Side-chain replacements in a minibinder against an anti-anti-sigma factor

The target, an anti-anti-sigma factor from Amycolatopsis xylanica: MDFTMTKTEQAGIEVLTVIGDIDALSVTEFAEIVSAAVESTCDRPVKAFVLDMNSVSFCSVGGLDVLLTAQRKARSAGVHMAVTAGTPVMDRVLTLADPARTVAAYSDREHAVRQCALTTSMV

The starting binder, a 93-residue miniprotein: GRRVRYSAQVNIGDLPPILLTATFDRDDPDEEPEFEISIPARGIRLRLNRRGEVLEETVRRGERLDDDLMAYLLGLHDHFVDDVARYRRHLRQ

The predicted pose of the binder on its target:
């Protein structure tokens, strides 16, 4: 399945939807887009975004590292990154990559967006 | 030749970088790749087959590869085997 990322906005929260395979062919592009999203979110009124991964079919070891790197970058920048991981593919990936559950993960986009709004209003 | 090395690196928690490699002949689709997973900064290196059986283990004197770390590395290896299989299929197209 070909790699595609799209950007939309829901309830004032930027949502990046990832579709397809995160593998040797796409992982560099995935990394660049997520890193840019953290940086651009720093300049937005709401310091949070959703990475919707419920349409990801495969995530390589490199993709795991991208998620962890992005989480560290977001944390350092005061940006809340919420990830959807309501599929077996992404649940397994996060279990391997993030046993301490440092990445905020949710089963669906609507829940993730709601939590982003709550998290940023508390700051 | 046609030897290909496919590598990935992952940085998890407070561990030093974990390196995964697979080496195989691009022109022999039936060859089992030579897999390695290592934590070079700690002197830990495992050579494995695709089923996750450890063929060779190197651990620096004084270093420890406990059961939890081993299980974690085997889980990463299992996932990496799928990653390599996908990459090899792509090379044939």
């Amino acid at each position: 399945m070909d790699f595609t990322m799209t950007k939309t906005e829901q309830a004032g929260i930027e949502v990046l939807t990832v579709i397809g395979d995160i593998d040797a062919l796409s992982v560099t592009e995935f990394a660049e887009i997520v890193s840019a999203a953290v940086e651009s979110t720093c300049d937005r009124p709401v310091k949070a975004f959703v990475l919707d991964m419920n349409s990801v079919s495969f995530c390589s070891v490199g993709g795991l590292d991208v998620l962890l790197t992005a989480q560290r970058k977001a944390r350092s920048a005061g940006v809340h990154m919420a990830v959807t991981a309501g599929t077996p593919v992404m649940d397994r990936v996060l279990t391997l990559a993030d046993p301490a559950r440092t990445v905020a993960a949710y089963s669906d986009r609507e829940h993730a967006v709601r939590q982003c709004a709550l998290t940023t209003s508390m700051v | 030749g046609r030897r290909v090395r496919y590598s990935a690196q992952v940085n998890i928690g407070d561990l030093p970088p974990i390196l995964l490699t697979a080496t195989f002949d691009r022109d022999d689709p039936d060859e089992e790749p030579e897999f390695e997973i290592s934590i070079p900064a700690r002197g830990i290196r495992l050579r494995l087959n695709r089923r996750g059986e450890v063929l060779e283990e190197t651990v620096r004197r004084g270093e420890r590869l406990d059961d939890d770390l081993m299980a974690y590395l085997l889980g990463l290896h299992d996932h990496f085997v799928d990653d390599v299989a996908r990459y090899r299929r792509h090379l044939r197209q």

The site combines helical target residues, including Val61, Asp65 and Leu96, with loops carrying Asp21, Ala24 and Phe58. The binder meets it with its first strand, the following loop and a long helix. Every structure and outcome here is a computational prediction, not an experimental measurement. Each round modifies the incumbent, the best design so far, and is compared with it.

We begin with p.Phe80Val, on the binder's helix, where phenylalanine rests against the target's Val61. Computed binding goes down, and the variant has no dependable placement on the target. Valine may be too short to fill the space.

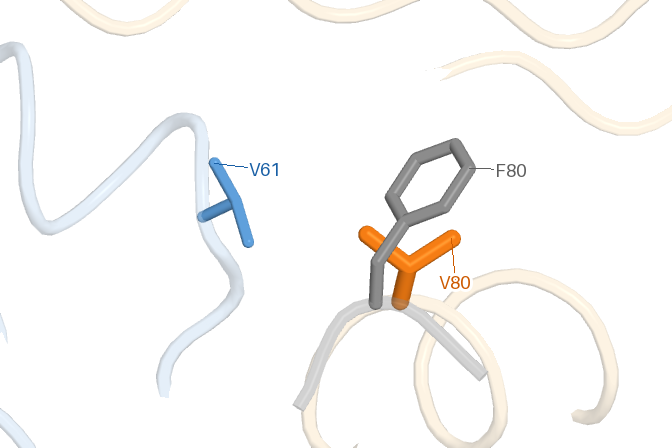
The p.Phe80Val replacement near target Val61, with the old side chain gray, the new one orange and target residues blue, as in all close-ups. Dashes in these pictures mark polar contacts in a single prediction; some don't hold up in repeat predictions, and the text doesn't count them.

Round two, p.Phe80Ile, changes the same neighbor of Val61. It is predicted to diminish binding sharply, leaving the binding geometry uncertain. Hydrophobicity alone seems insufficient, perhaps because a beta-branched side chain suits the helix less well and cannot mimic a flat ring.

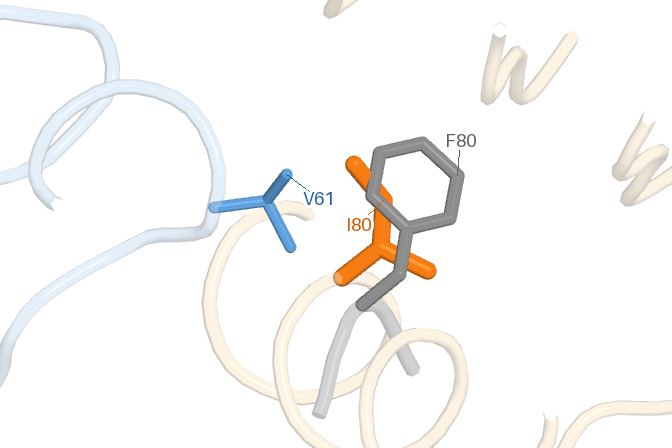
The p.Phe80Ile replacement beside target Val61.

Next comes p.Val10Arg/p.Asp83His. Val10, on the binder's strand, touches target Val61 and Asp65, while helical Asp83 touches target Phe58 and Ser60. The predicted effect is strongly negative, and no reliable complex emerges. Either larger side chain could crowd the interface, but we cannot separate them.

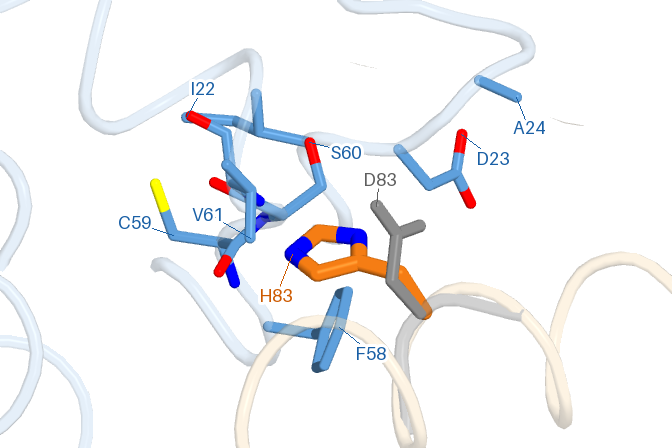
The p.Asp83His replacement overlaid on the earlier pose, near target Ala24, Phe58 and Ser60.

Round four, p.Phe80Glu, returns to the ring beside target Val61. This is expected to reduce affinity greatly, again without a trustworthy pose. A charge is probably costly in these nonpolar surroundings.

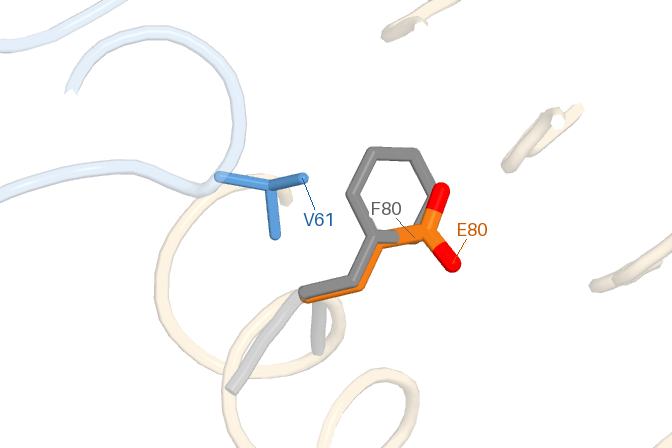
The p.Phe80Glu replacement overlaid on the earlier pose, beside target Val61.

With p.His79Trp we move one residue along the helix. The histidine hydrogen-bonds to the backbone of target Cys59 and touches Ser60, Val61 and Leu96. Computed binding falls steeply, and the docking becomes uncertain. The larger indole may be unable to fit while keeping that bond.

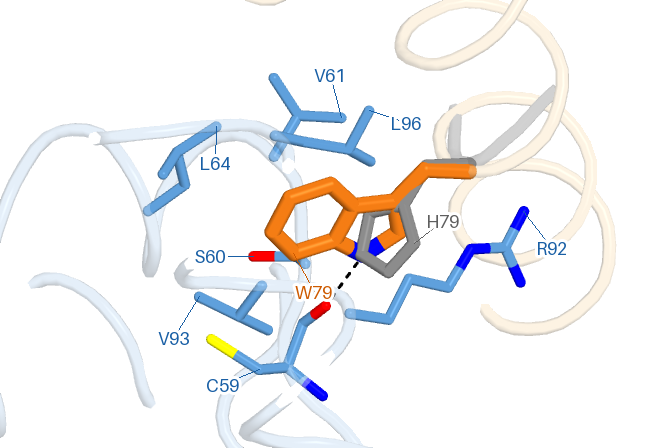
The p.His79Trp replacement among target Cys59, Ser60, Val61 and Leu96.

Round six, p.Asp83Met, changes only the aspartate lying against target Phe58 and Ser60. It is predicted to impair binding severely, with no convincing arrangement of the chains. This spot may need a short polar group.

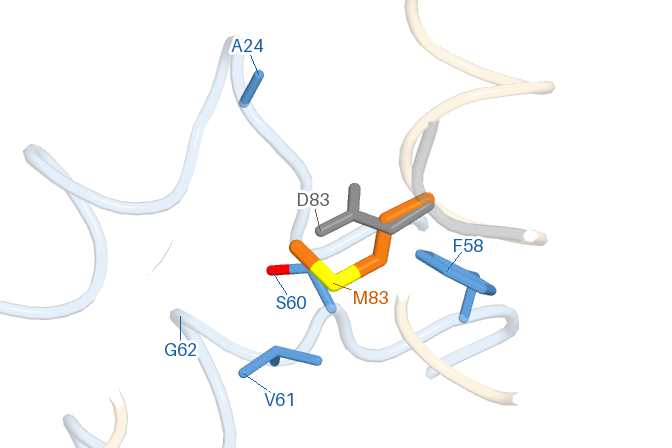
The p.Asp83Met replacement overlaid on the earlier pose, near target Phe58 and Ser60.

Then p.Asp83Trp puts an aromatic ring at that same contact with Phe58 and Ser60. The predicted effect is heavily negative, and the pose is again unresolved. Every substitute tried here is larger than aspartate and lacks its negative charge, so size, charge or both could matter.

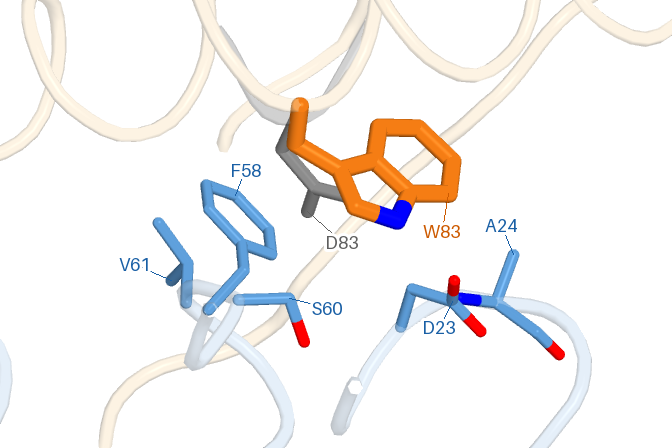
The p.Asp83Trp replacement overlaid on the earlier pose, near target Ala24, Phe58 and Ser60.

Round eight takes us to the binder's loop with p.Asn11Gln. Asn11 hydrogen-bonds through its backbone to target Asp65 and Arg72, and through its side chain to Asp65. The replacement is predicted to boost binding and joins the incumbent. Glutamine keeps the backbone bonds but not the side-chain bond. Binder Ile12 now reaches target Ala97, while binder His79 leaves Val61. The loop may settle more favorably, though these contacts offer no clear explanation.

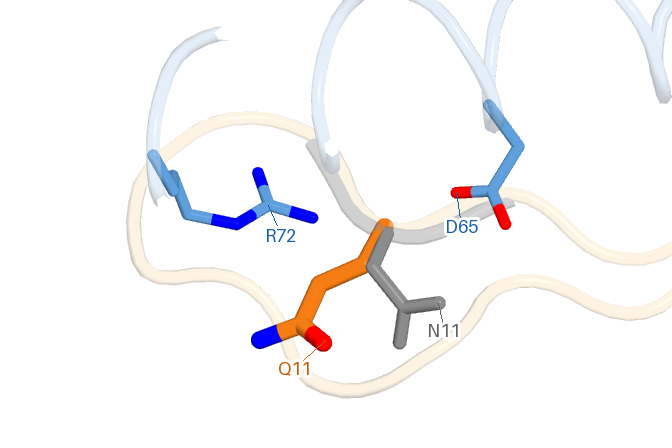
The p.Asn11Gln replacement beside target Asp65 and Arg72.

Now consider p.Tyr72Trp on the binder's helix, where the incumbent's tyrosine touches target Pro99. Computed binding goes up, and we carry the tryptophan forward. It lies against target Arg92, Val93 and Leu96, suggesting that its broader ring covers this largely nonpolar surface better.

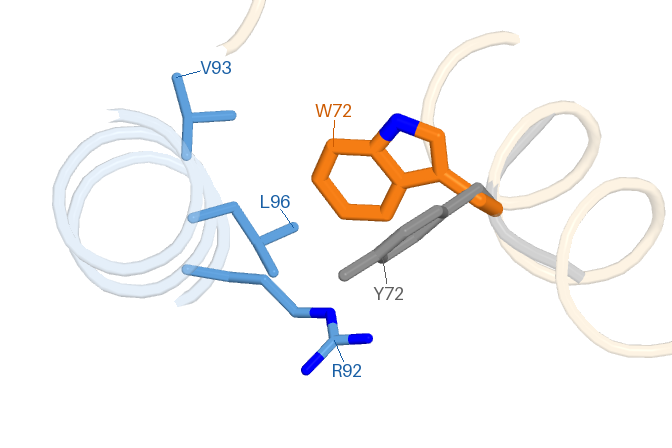
The p.Tyr72Trp replacement near target Arg92, Val93 and Leu96, with the old binder overlaid on the new pose.

Round ten is p.Gln11Trp/p.His79Thr. Gln11 makes its backbone bonds to target Asp65 and Arg72. His79 now touches target Phe58 and Val89 while still bonding to Cys59. The pair is expected to reduce affinity. Trp11 keeps the Asp65 bond but merely leans on Arg72, and Thr79 touches Ser60 and Val61 without bonding to Cys59. The missing hydrogen bonds may be responsible, but neither replacement is tested alone.

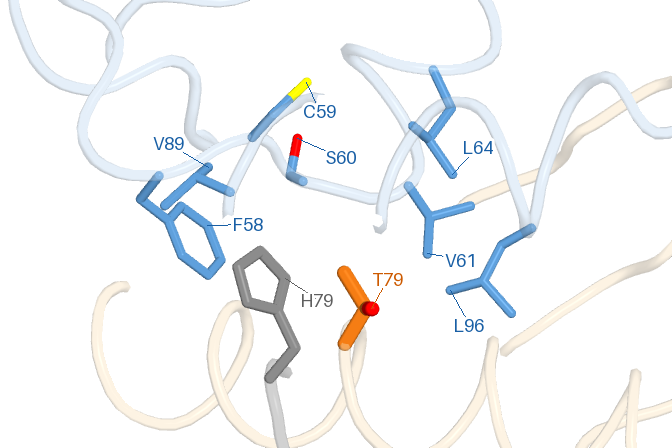
The p.His79Thr replacement near target Phe58, Cys59, Ser60 and Val61.

In round eleven, p.His79Asp alters just the histidine that contacts Phe58, Val89 and the Cys59 backbone. Computed binding drops markedly, and no credible pose remains. Aspartate normally cannot donate a hydrogen bond, and its charge may be hard to bury against the target's backbone.

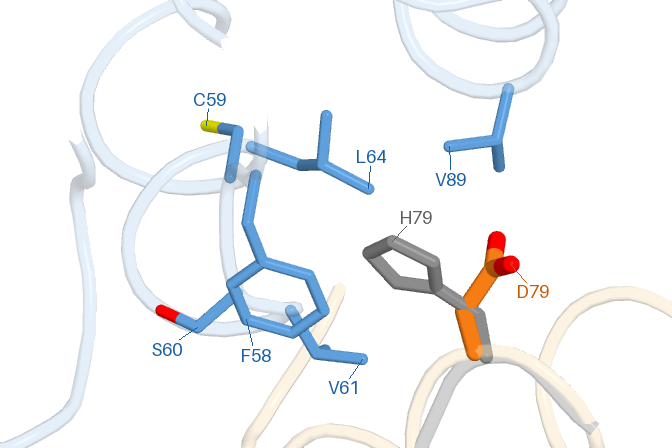
The p.His79Asp replacement overlaid on the earlier pose, near target Phe58, Cys59 and Val89.

Farther along the binder's helix, p.Tyr87Ala removes a ring that rests on target Ala24. The predicted effect is negative. Alanine makes no consistent contact with the target, and although binder Asp83 and Arg86 find additional partners, they apparently cannot make up for the ring's coverage of this loop.

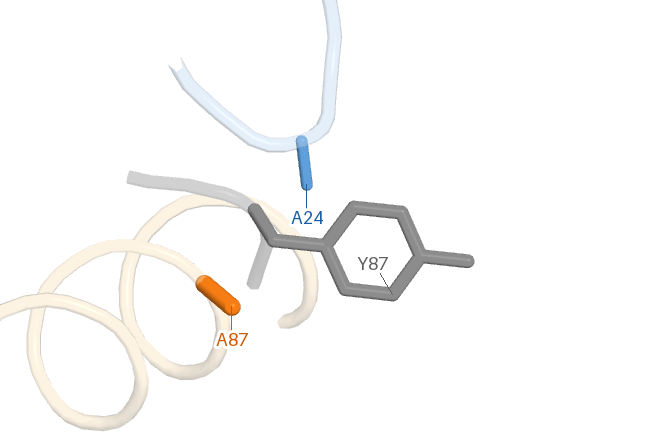
The p.Tyr87Ala replacement beside target Ala24.

Round thirteen combines p.His79Asn/p.Asp82Phe. Both old helix residues touch target Phe58, and His79 also touches Val89 and bonds to Cys59. Together the replacements are predicted to improve binding, and both enter the incumbent. Asn79 hydrogen-bonds to the backbones of Cys59 and Val61 while touching Phe58 and Ser60, and Phe82 lies against Phe58. Binder Asp83 gains a bond to the Ala24 backbone and Leu76 meets Val61, while Phe80 leaves Val61 and Gln11 loses its Arg72 bond. An amide that both donates and accepts hydrogen bonds, alongside an aromatic pairing, could explain the gain, but the credit cannot be divided.

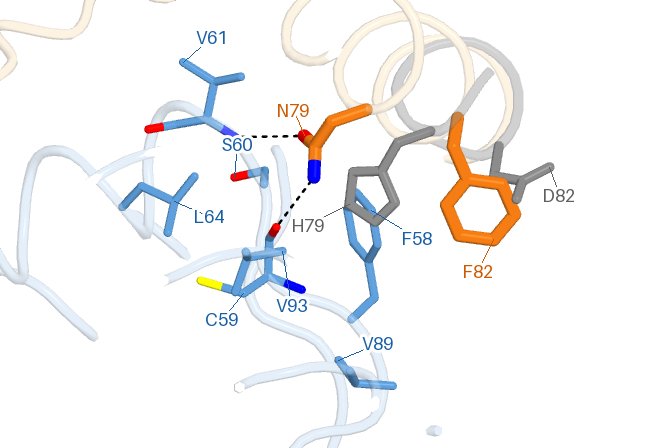
The p.His79Asn/p.Asp82Phe replacements near target Phe58, Cys59, Ser60 and Val61.

Next is p.Ala8Leu/p.Asn79His. Ala8, on the binder's strand, only grazes target Gly62, and Asn79 bonds to the Cys59 and Val61 backbones. This is predicted to diminish binding substantially. Leu8 contacts Val61 and Gly62, and His79 keeps the Cys59 bond but not the one to Val61. Crowding by leucine, the lost bond, or both may be the cause.

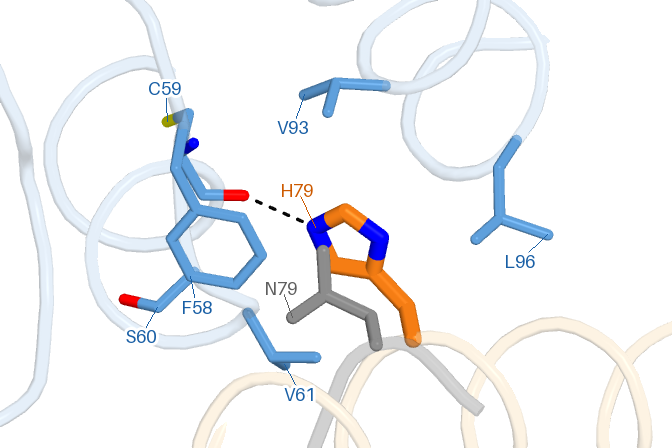
The p.Asn79His replacement near target Cys59, Ser60, Val61 and Leu96.

Round fifteen is p.Trp72Arg/p.Phe82Asp. In the incumbent, Trp72 hydrogen-bonds to the backbone of target Leu96, and Phe82 sits against Phe58. Computed binding goes far down, with no well-defined complex. Trading rings for charges plausibly gives up nonpolar contact. Earlier incumbents accommodate Asp82, which casts suspicion on the arginine without isolating it.

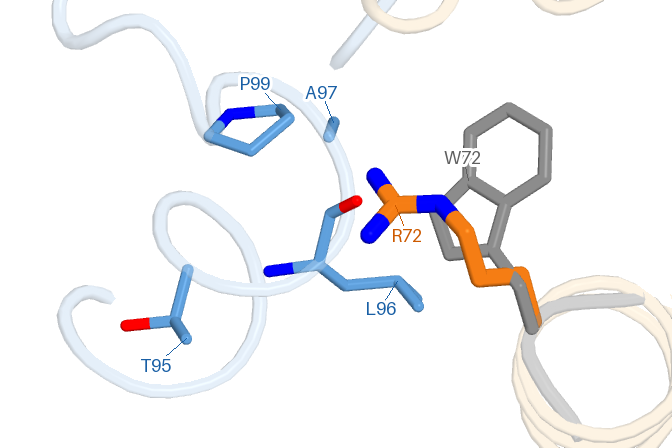
The p.Trp72Arg replacement overlaid on the earlier pose, near target Leu96, Ala97 and Pro99.

Round sixteen, p.Tyr6Leu/p.Leu20Glu, changes the binder's first and second strands, where Tyr6 touches target Ala24 and Leu20 touches Val61. The pair is expected to reduce affinity greatly, and its placement is unreliable. Lost aromatic cover at Ala24 and a charge beside Val61 are both plausible causes.

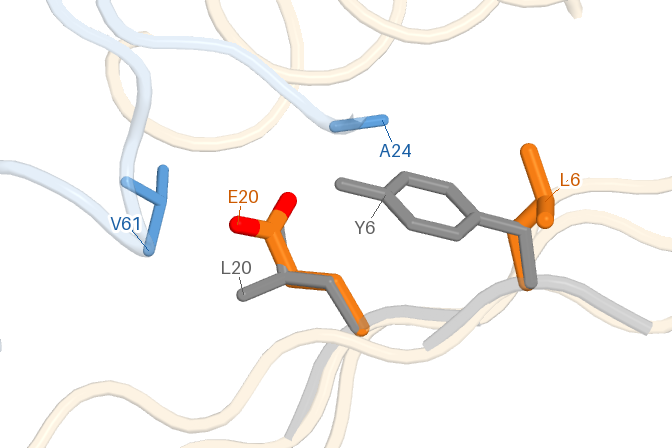
The p.Tyr6Leu/p.Leu20Glu replacements overlaid on the earlier pose, near target Ala24 and Val61.

The best design overall therefore carries p.Asn11Gln/p.Tyr72Trp/p.His79Asn/p.Asp82Phe. It is predicted to bind far better than the starting binder, and its interface is modelled with confidence.

Its sequence is: GRRVRYSAQVQIGDLPPILLTATFDRDDPDEEPEFEISIPARGIRLRLNRRGEVLEETVRRGERLDDDLMAWLLGLHDNFVFDVARYRRHLRQ

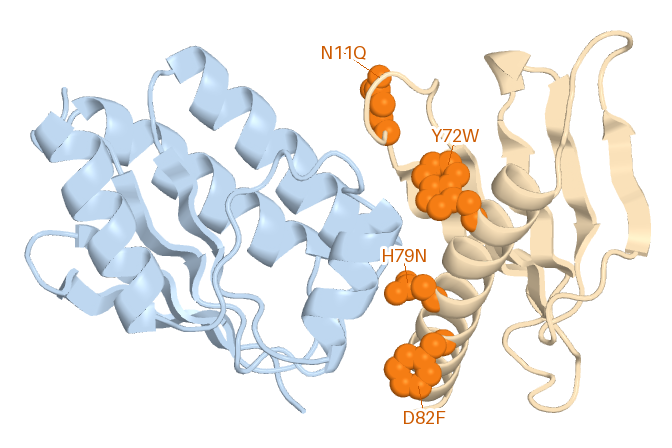
The whole final complex, with the target pale blue, the binder pale orange and side chains that differ from the start as orange spheres.

So what does this target want? The predictions favor nonpolar cover for its Val61, supplied by binder Val10, Leu20 and Leu76, and aromatic rings around that center: Trp72 by target Leu96, Phe82 on Phe58, and Tyr6 and Tyr87 on Ala24. They favor compact polar residues against the target's backbone, with Asn79 bonding to Cys59 and Val61, and Asp83 to Ala24. Support for Asn79, Phe82, Tyr6, Val10 and Leu20 comes from paired replacements, so it is less direct. Glutamine is preferred to asparagine at binder position 11, whose backbone bonds to target Asp65. Binder Arg86 forms salt bridges with target Asp21 and Asp23, though neither it nor Leu76 is varied.

The predictions argue against tryptophan or aspartate at binder position 79, larger uncharged residues at 83, and trimming 87 to alanine. They also favor keeping Phe80: although it no longer touches Val61 in the best design, every earlier substitute for it lowers computed binding.